The site on this NUDIX hydrolase posed a problem of mixed chemistry: aliphatic and aromatic side chains lay among lysines, arginines, acidic loops and exposed backbone. A binder had to cover nonpolar surface without stranding polar groups away from water or a partner.

Target sequence: MYKIYINETPLFLKDAAGIPENIAVNDEQNLVARYAGKPKHLSGFIDMLEKTSRFRSVTVYSEHFDKLVRDFFSLYKLVEAAGGLVFNPAGEILFIHRRGFWDLPKGKIDKGESTSEAAIREVREETGLEQLDLGTELMTTYHTYKEKDGRRVLKRTFWYRMQTTDTQLVPQAEEGIEAAVWMSAPVFLGTERRVYHNILDLLAISSTRPE

The starting design, a helical minibinder of 94 residues: SEEDELVKKIFKYQEELYEIQEKGGKEKIKEFLVEILKEYGDEKDIKLFEKQKDSNPFALAFLISSLLMRNEDKEELMKKVDKLIEEFEEIEEN

A model of the two together, with the target as the first chain:
Amino acid sequence: MYKIYINETPLFLKDAAGIPENIAVNDEQNLVARYAGKPKHLSGFIDMLEKTSRFRSVTVYSEHFDKLVRDFFSLYKLVEAAGGLVFNPAGEILFIHRRGFWDLPKGKIDKGESTSEAAIREVREETGLEQLDLGTELMTTYHTYKEKDGRRVLKRTFWYRMQTTDTQLVPQAEEGIEAAVWMSAPVFLGTERRVYHNILDLLAISSTRPE
Amino acid sequence: SEEDELVKKIFKYQEELYEIQEKGGKEKIKEFLVEILKEYGDEKDIKLFEKQKDSNPFALAFLISSLLMRNEDKEELMKKVDKLIEEFEEIEEN
Repeated sequence: MYKIYINETPLFLKDAAGIPENIAVNDEQNLVARYAGKPKHLSGFIDMLEKTSRFRSVTVYSEHFDKLVRDFFSLYKLVEAAGGLVFNPAGEILFIHRRGFWDLPKGKIDKGESTSEAAIREVREETGLEQLDLGTELMTTYHTYKEKDGRRVLKRTFWYRMQTTDTQLVPQAEEGIEAAVWMSAPVFLGTERRVYHNILDLLAISSTRPE
Repeated sequence: SEEDELVKKIFKYQEELYEIQEKGGKEKIKEFLVEILKEYGDEKDIKLFEKQKDSNPFALAFLISSLLMRNEDKEELMKKVDKLIEEFEEIEEN
């Protein structure tokens, strides 16, 4: 399956196995819809999600899952990025604050660069860290945005677990990074913050995969 | 193109059917779906309807749009949708 945040609402793309048989009866917050097999029909779901926050989630399913995925991706310019969930020796996570939102260090993948190479480079550039031990790939996240001309972009971000013994942070001001701080997940989650839902998902996965 | 105009019309139906439900027309739309699913839906469509018929107002509208996109006899189904919408527009005017 795929989970794509559109206007901070998750859109799930799923295979039809167990659907509609296993969905909840009359769930007002979670919409489930059968894909009609035409890419332009998906534009109706996308436009709705861009304009409202009334759903907790939307699921589009198909008996032809690979076609559903290809058709959905065909509506977007794909932008690939990579980033890091970085731990210090005290078990604190490196958070950045950029343009009013809390985030993790990430950026676009350069041509000829692997996803792990891009993740390390972007952490170094955005935070000033030099010594990074690359861990496992944690997950891939998806979200959408519009460019100023109205072009739809799908951002696919590859996330890696990392460890460092460096503690000195130098936020990259030219990238709009206002702060870089070490903070434990409980402390971060214990205060109301403007944070992207993809980051909350990443923190949840990291608590179940210690290495 | 002709496909683009069809998609625009189906999208407009979704918006109108959503608005009708906000104005108390949900039961009429459910009755409509019971009838058109017999002719235009399969067993999976009927099960999806039964699971979501009393859910949020987009569930019924999206099921109708899915049927319109999948069926070769679109003209006849579209006439039925037009009639449903016209009925509520007349009520609103009075």

All structures and changes in binding described here were predicted by computation, and none was measured. Each variant was built on, and compared with, the current lead, initially the starting design.

## Variant 1

E22→K/K51→E/F58→Y was predicted to be very harmful. In helix 3, binder K51 had hydrogen-bonded to the backbone of target E21 and I23. Glutamate, whose side chain cannot donate such bonds, only grazed them. Binder Y58 hydrogen-bonded to target R54 but left M48, and binder K22 had no lasting partner. No single change could be blamed.

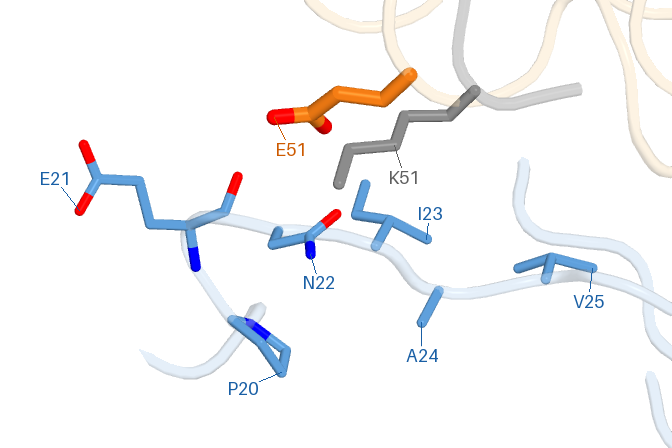
K51→E, with the old side chain gray, the new one orange and target residues P20 to V25 blue. These views use one predicted model apiece and draw its polar contacts as dashes; the discussion ignores those that don't recur across predictions.

## Variant 2

M69→I, in helix 4, was predicted to be strongly harmful. Methionine had rested against target A36 and H41, and the variant could not be placed reliably on the target. The contacts did not explain so large an effect.

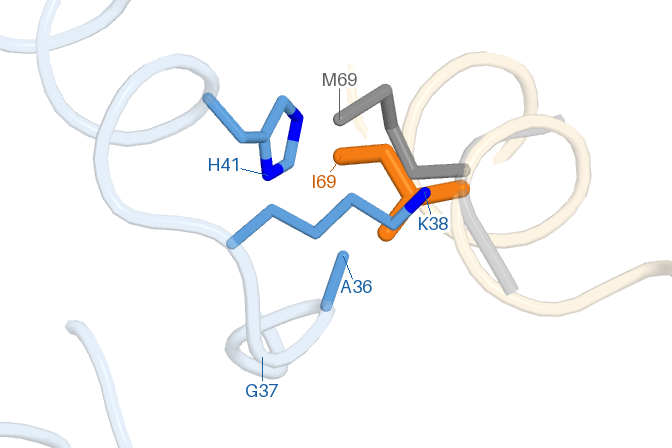
M69→I overlaid on the earlier pose, near target A36, K38 and H41.

## Variant 3

For K44→E/D54→L, the prediction was severe harm, and no reliable complex emerged. Binder K44 had formed a salt bridge with target E21, and binder D54 had touched target N26. Reversing the lysine's charge may have turned attraction into repulsion.

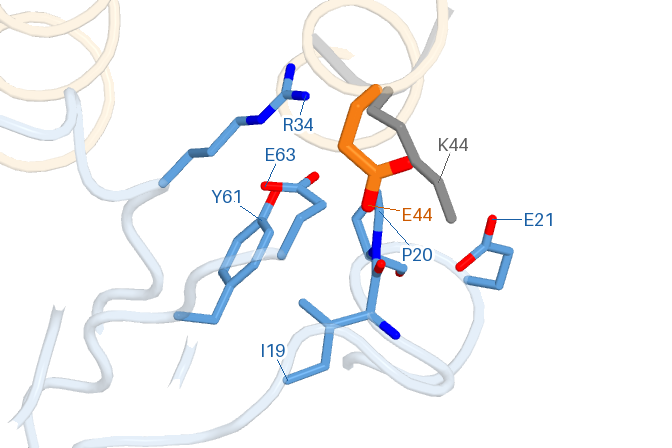
K44→E overlaid on the earlier pose, near target P20, E21 and E63.

## Variant 4

E3→V/D42→N/N56→K was also predicted to be very harmful, leaving the binding geometry uncertain. Binder E3 had been marginal, but in the loops D42 had paired with target R34, and N56 had hydrogen-bonded to the backbone of target E28. Disturbing either link could have mattered.

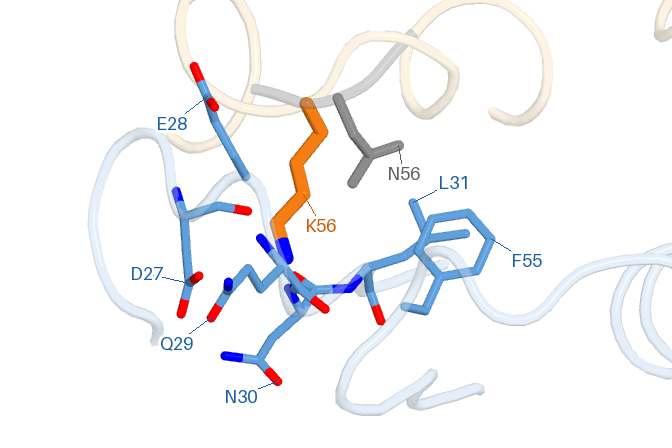
N56→K overlaid on the earlier pose, near target E28 and F55.

## Variant 5

Modelling rated N56→Y/R70→Y as highly harmful and gave no dependable pose. Removing binder R70 might have eased repulsion from target R34, but tyrosine may have been too bulky for binder position 56, beside target E28 and F55.

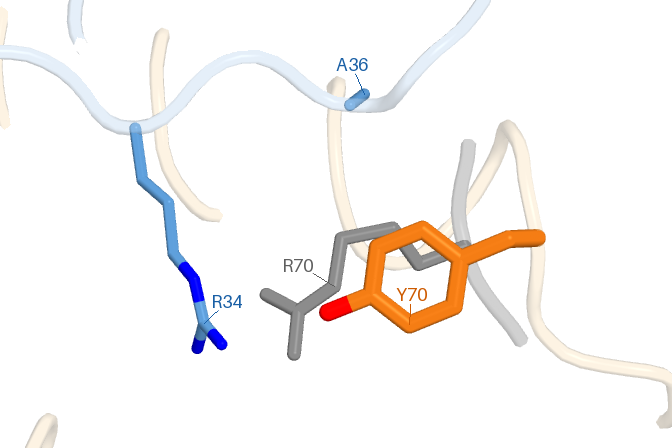
R70→Y overlaid on the earlier pose, beside target R34 and A36.

## Variant 6

V7→D/M69→I was predicted to be helpful and became the current lead. Binder I69 reached target K38 as well as A36 and H41. In helix 1, D7 stayed against target K40, although binder D4 lost its salt bridge there. Since M69→I alone had fared badly, aspartate made the difference in that background, plausibly by complementing the nearby target lysines.

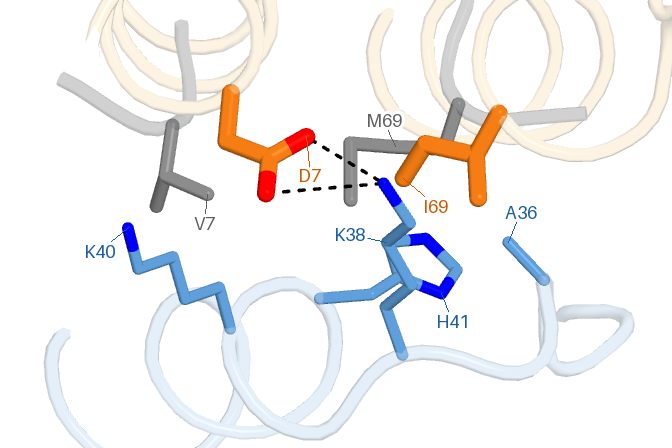
V7→D/M69→I with target A36, K38, K40 and H41.

## Variant 7

S55→D/I69→V came out as very harmful in the prediction. The shorter valine lost target H41, while binder D55 added a backbone hydrogen bond to target E28. Thinner packing, or an extra acid beside an acidic target loop, may have been responsible.

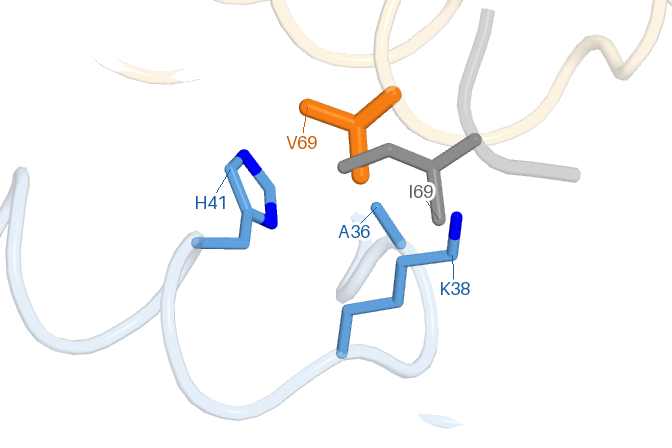
I69→V with target A36, K38 and H41.

## Variant 8

F11→Y, in helix 1, was predicted to be harmful. Either ring lay against target G44, but the hydroxyl gained no hydrogen bond, and binder Q52 lost touch with target I23. The added polarity may have gone uncompensated.

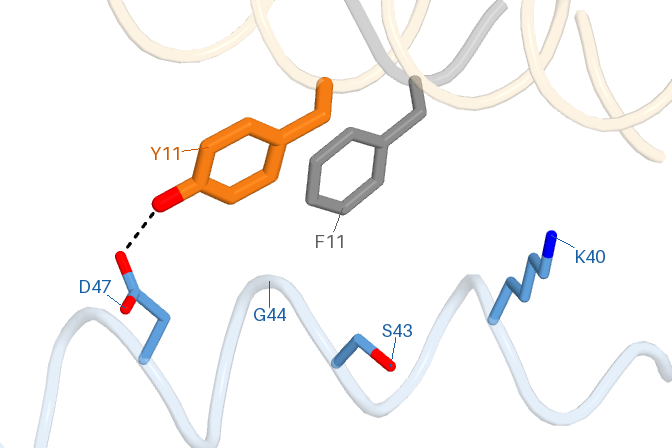
F11→Y with target K40, S43, G44 and D47.

## Variant 9

Q52→E/F62→R was predicted to be severely harmful, with no trustworthy pose. Binder F62 in helix 4 had covered target L31, G44, F45 and M48, while binder Q52 had hydrogen-bonded to the backbone of target V32. Burying charge at either place was probably costly.

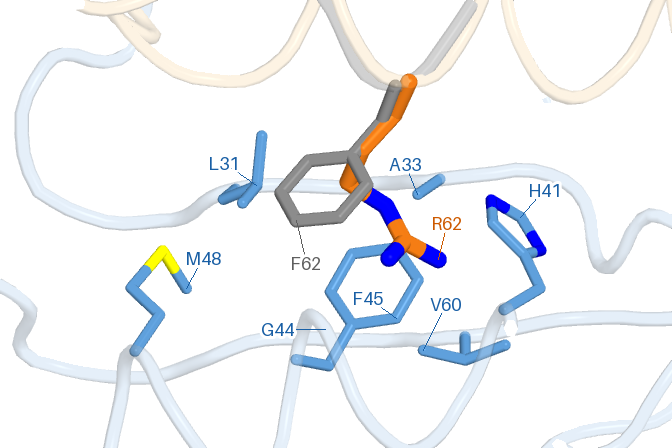
F62→R overlaid on the earlier pose, among target L31, G44, F45 and M48.

## Variant 10

F58→E, in helix 4, was predicted to be helpful and was carried forward. Glutamate kept the ring's contacts with target M48 and F55 and formed a salt bridge with target R54, which gave up its hydrogen bond to binder Y18. Charge pairing apparently suited this edge of the nonpolar patch.

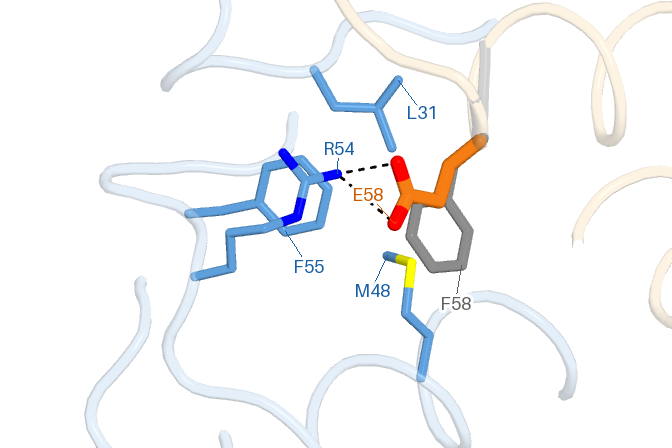
F58→E with target L31, M48, R54 and F55.

## Variant 11

Substantial harm was predicted for K51→M/S65→A. Methionine preserved the packing against target I23 and V25 but none of lysine's hydrogen bonds. As binder S65 had only brushed target H41, the missing amine was the likelier cause.

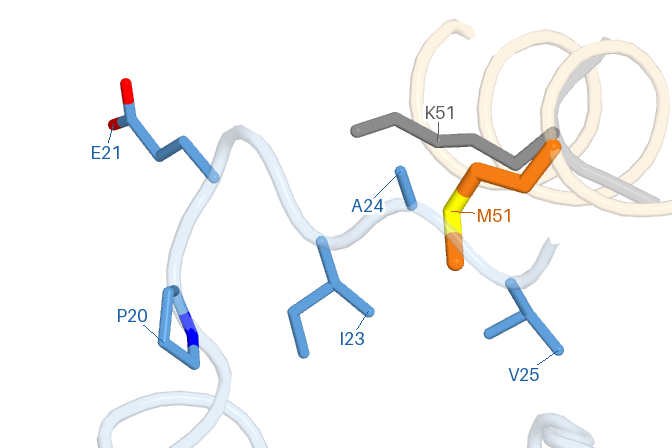
K51→M with target E21, I23 and V25.

## Variant 12

F11→W/Q52→M was predicted to be very harmful. Binder F11 by now lay against target K40, whereas tryptophan met H41 and G44. Methionine lost glutamine's packing and its hydrogen bond to target V32, suggesting that similar length could not replace an amide.

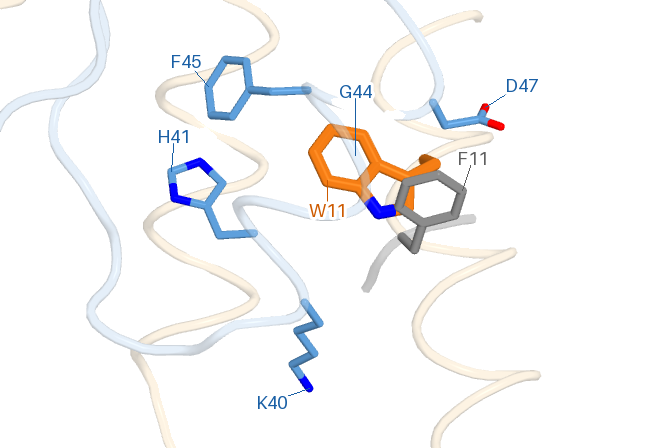
F11→W with target K40, H41 and G44.

## Variant 13

K28→L/I36→V/I64→G was predicted to be helpful, giving a new current lead. None of these positions, in binder helices 2 and 4, steadily touched the target before or after. Elsewhere, binder Q14 gained contact with target H41 and a hydrogen bond to the backbone of target K40. The helices may have settled differently, but the cause remained unclear.

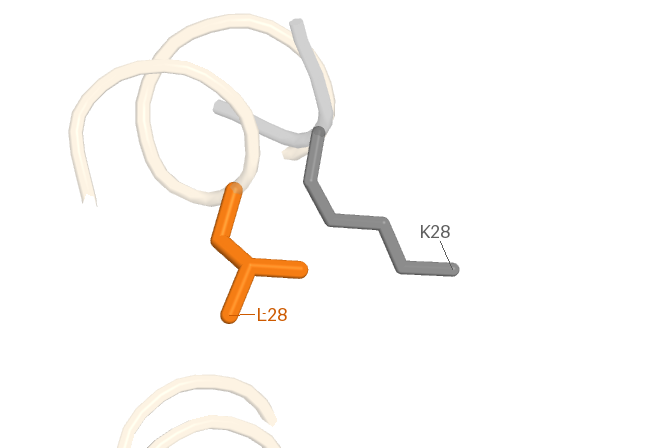
K28→L, with no target residue near enough to draw.

## Variant 14

With F11→I/L48→E/E58→Q, the predicted effect was strongly harmful, and the complex was left unresolved. Binder L48 in helix 3 had nestled against target P20, V32, A33 and Y61, probably a poor setting for charge. The other changes removed the ring beside target K38 and K40 and the charge paired with target R54.

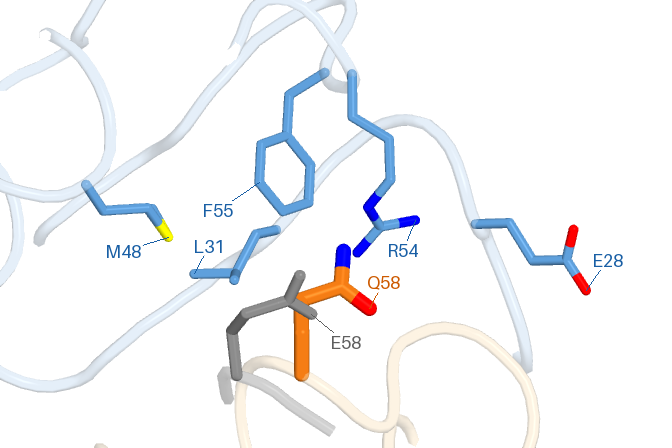
E58→Q overlaid on the earlier pose, near target M48, R54 and F55.

## Variant 15

F11→W/D42→E/I69→V was predicted to be very harmful. Binder E42 kept the salt bridge to target R34. Tryptophan added contact with target H41, but binder V69 and Q14 both lost it. As in variant 7, valine may have been too short.

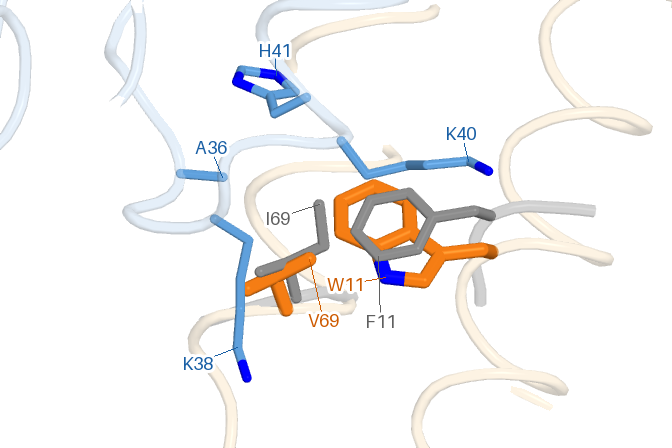
F11→W/I69→V with target A36, K38, K40 and H41.

## Variant 16

The prediction for F11→L/A59→F was harmful. Leucine lost target K38 and scarcely reached K40, and binder Q14 lost its contacts. Despite its size, binder F59 only skimmed target L31, where alanine had fitted closely, perhaps because the ring lacked room.

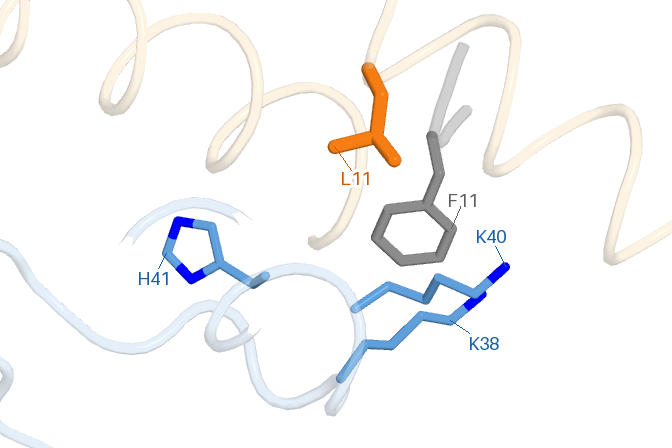
F11→L with target K38, K40 and H41.

## Variant 17

K51→G/Q52→L was predicted to be highly harmful, and no convincing pose was found. Both original side chains had hydrogen-bonded to target backbone, lysine at P20, E21 and I23 and glutamine at V32. Neither replacement could do so, and glycine may also have loosened helix 3.

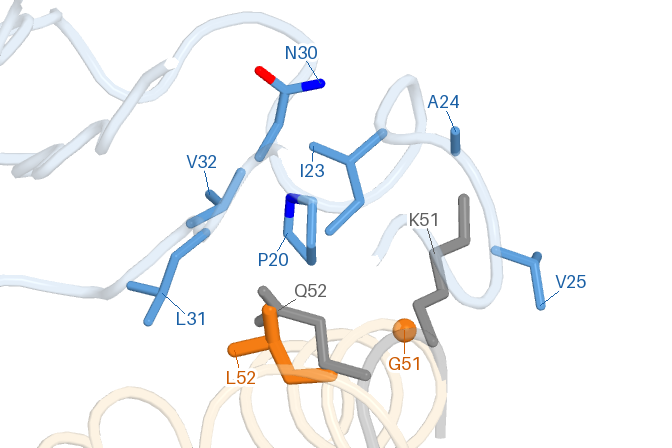
K51→G/Q52→L overlaid on the earlier pose, near target I23, V25 and V32.

## Variant 18

Severe harm was predicted for K44→Y/L48→W/K51→F, again without a reliable complex. The original helix 3 residues had all contacted target P20. Aromatic replacements may have crowded that loop while removing the amine that bonded to its backbone.

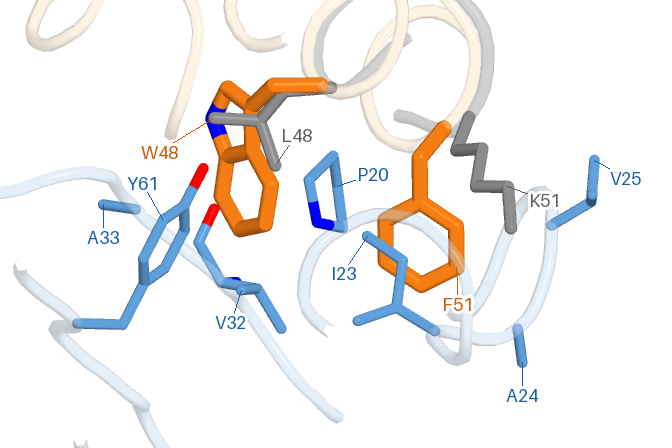
L48→W/K51→F overlaid on the earlier pose, near target P20, I23, V32 and Y61.

## The final design

The best design was variant 13, carrying V7→D/K28→L/I36→V/F58→E/I64→G/M69→I. It was predicted to bind far better than the start, with a confidently modelled interface.

Final sequence: SEEDELDKKIFKYQEELYEIQEKGGKELIKEFLVEVLKEYGDEKDIKLFEKQKDSNPEALAFLGSSLLIRNEDKEELMKKVDKLIEEFEEIEEN

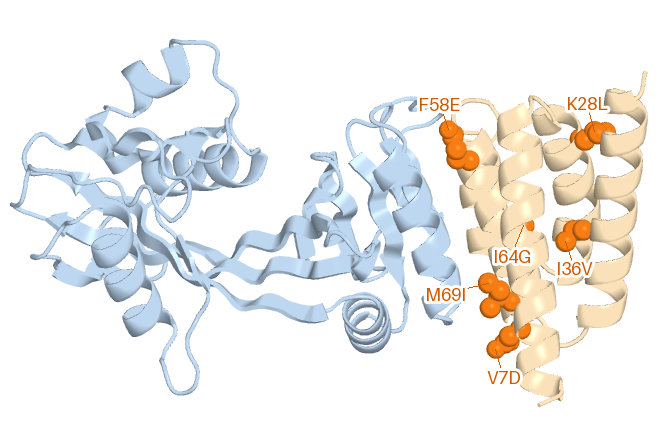
The final complex, with the target pale blue, the binder pale orange and the changed side chains as orange spheres.

## What the target wanted

The predictions favored a nonpolar centre, with binder L48 against target P20, V32 and Y61, and binder F62 against target G44, F45 and M48. Beside it they favored hydrogen-bond donors, binder K51 and Q52, facing exposed target backbone. Support for these positions came from contacts and combined changes, so their separate contributions remained inferences.

Around that centre, the models favored acids facing basic residues: binder D7 near target K38 and K40, binder D42 and D45 at target R34, and, most clearly, binder E58 at target R54. Binder I69 was favored in the company of D7, and no variant replacing F11 improved on phenylalanine.

The predictions argued against putting charge in the nonpolar centre, removing the donors at binder positions 51 and 52, crowding helix 3 with aromatics, or shortening position 69 to valine.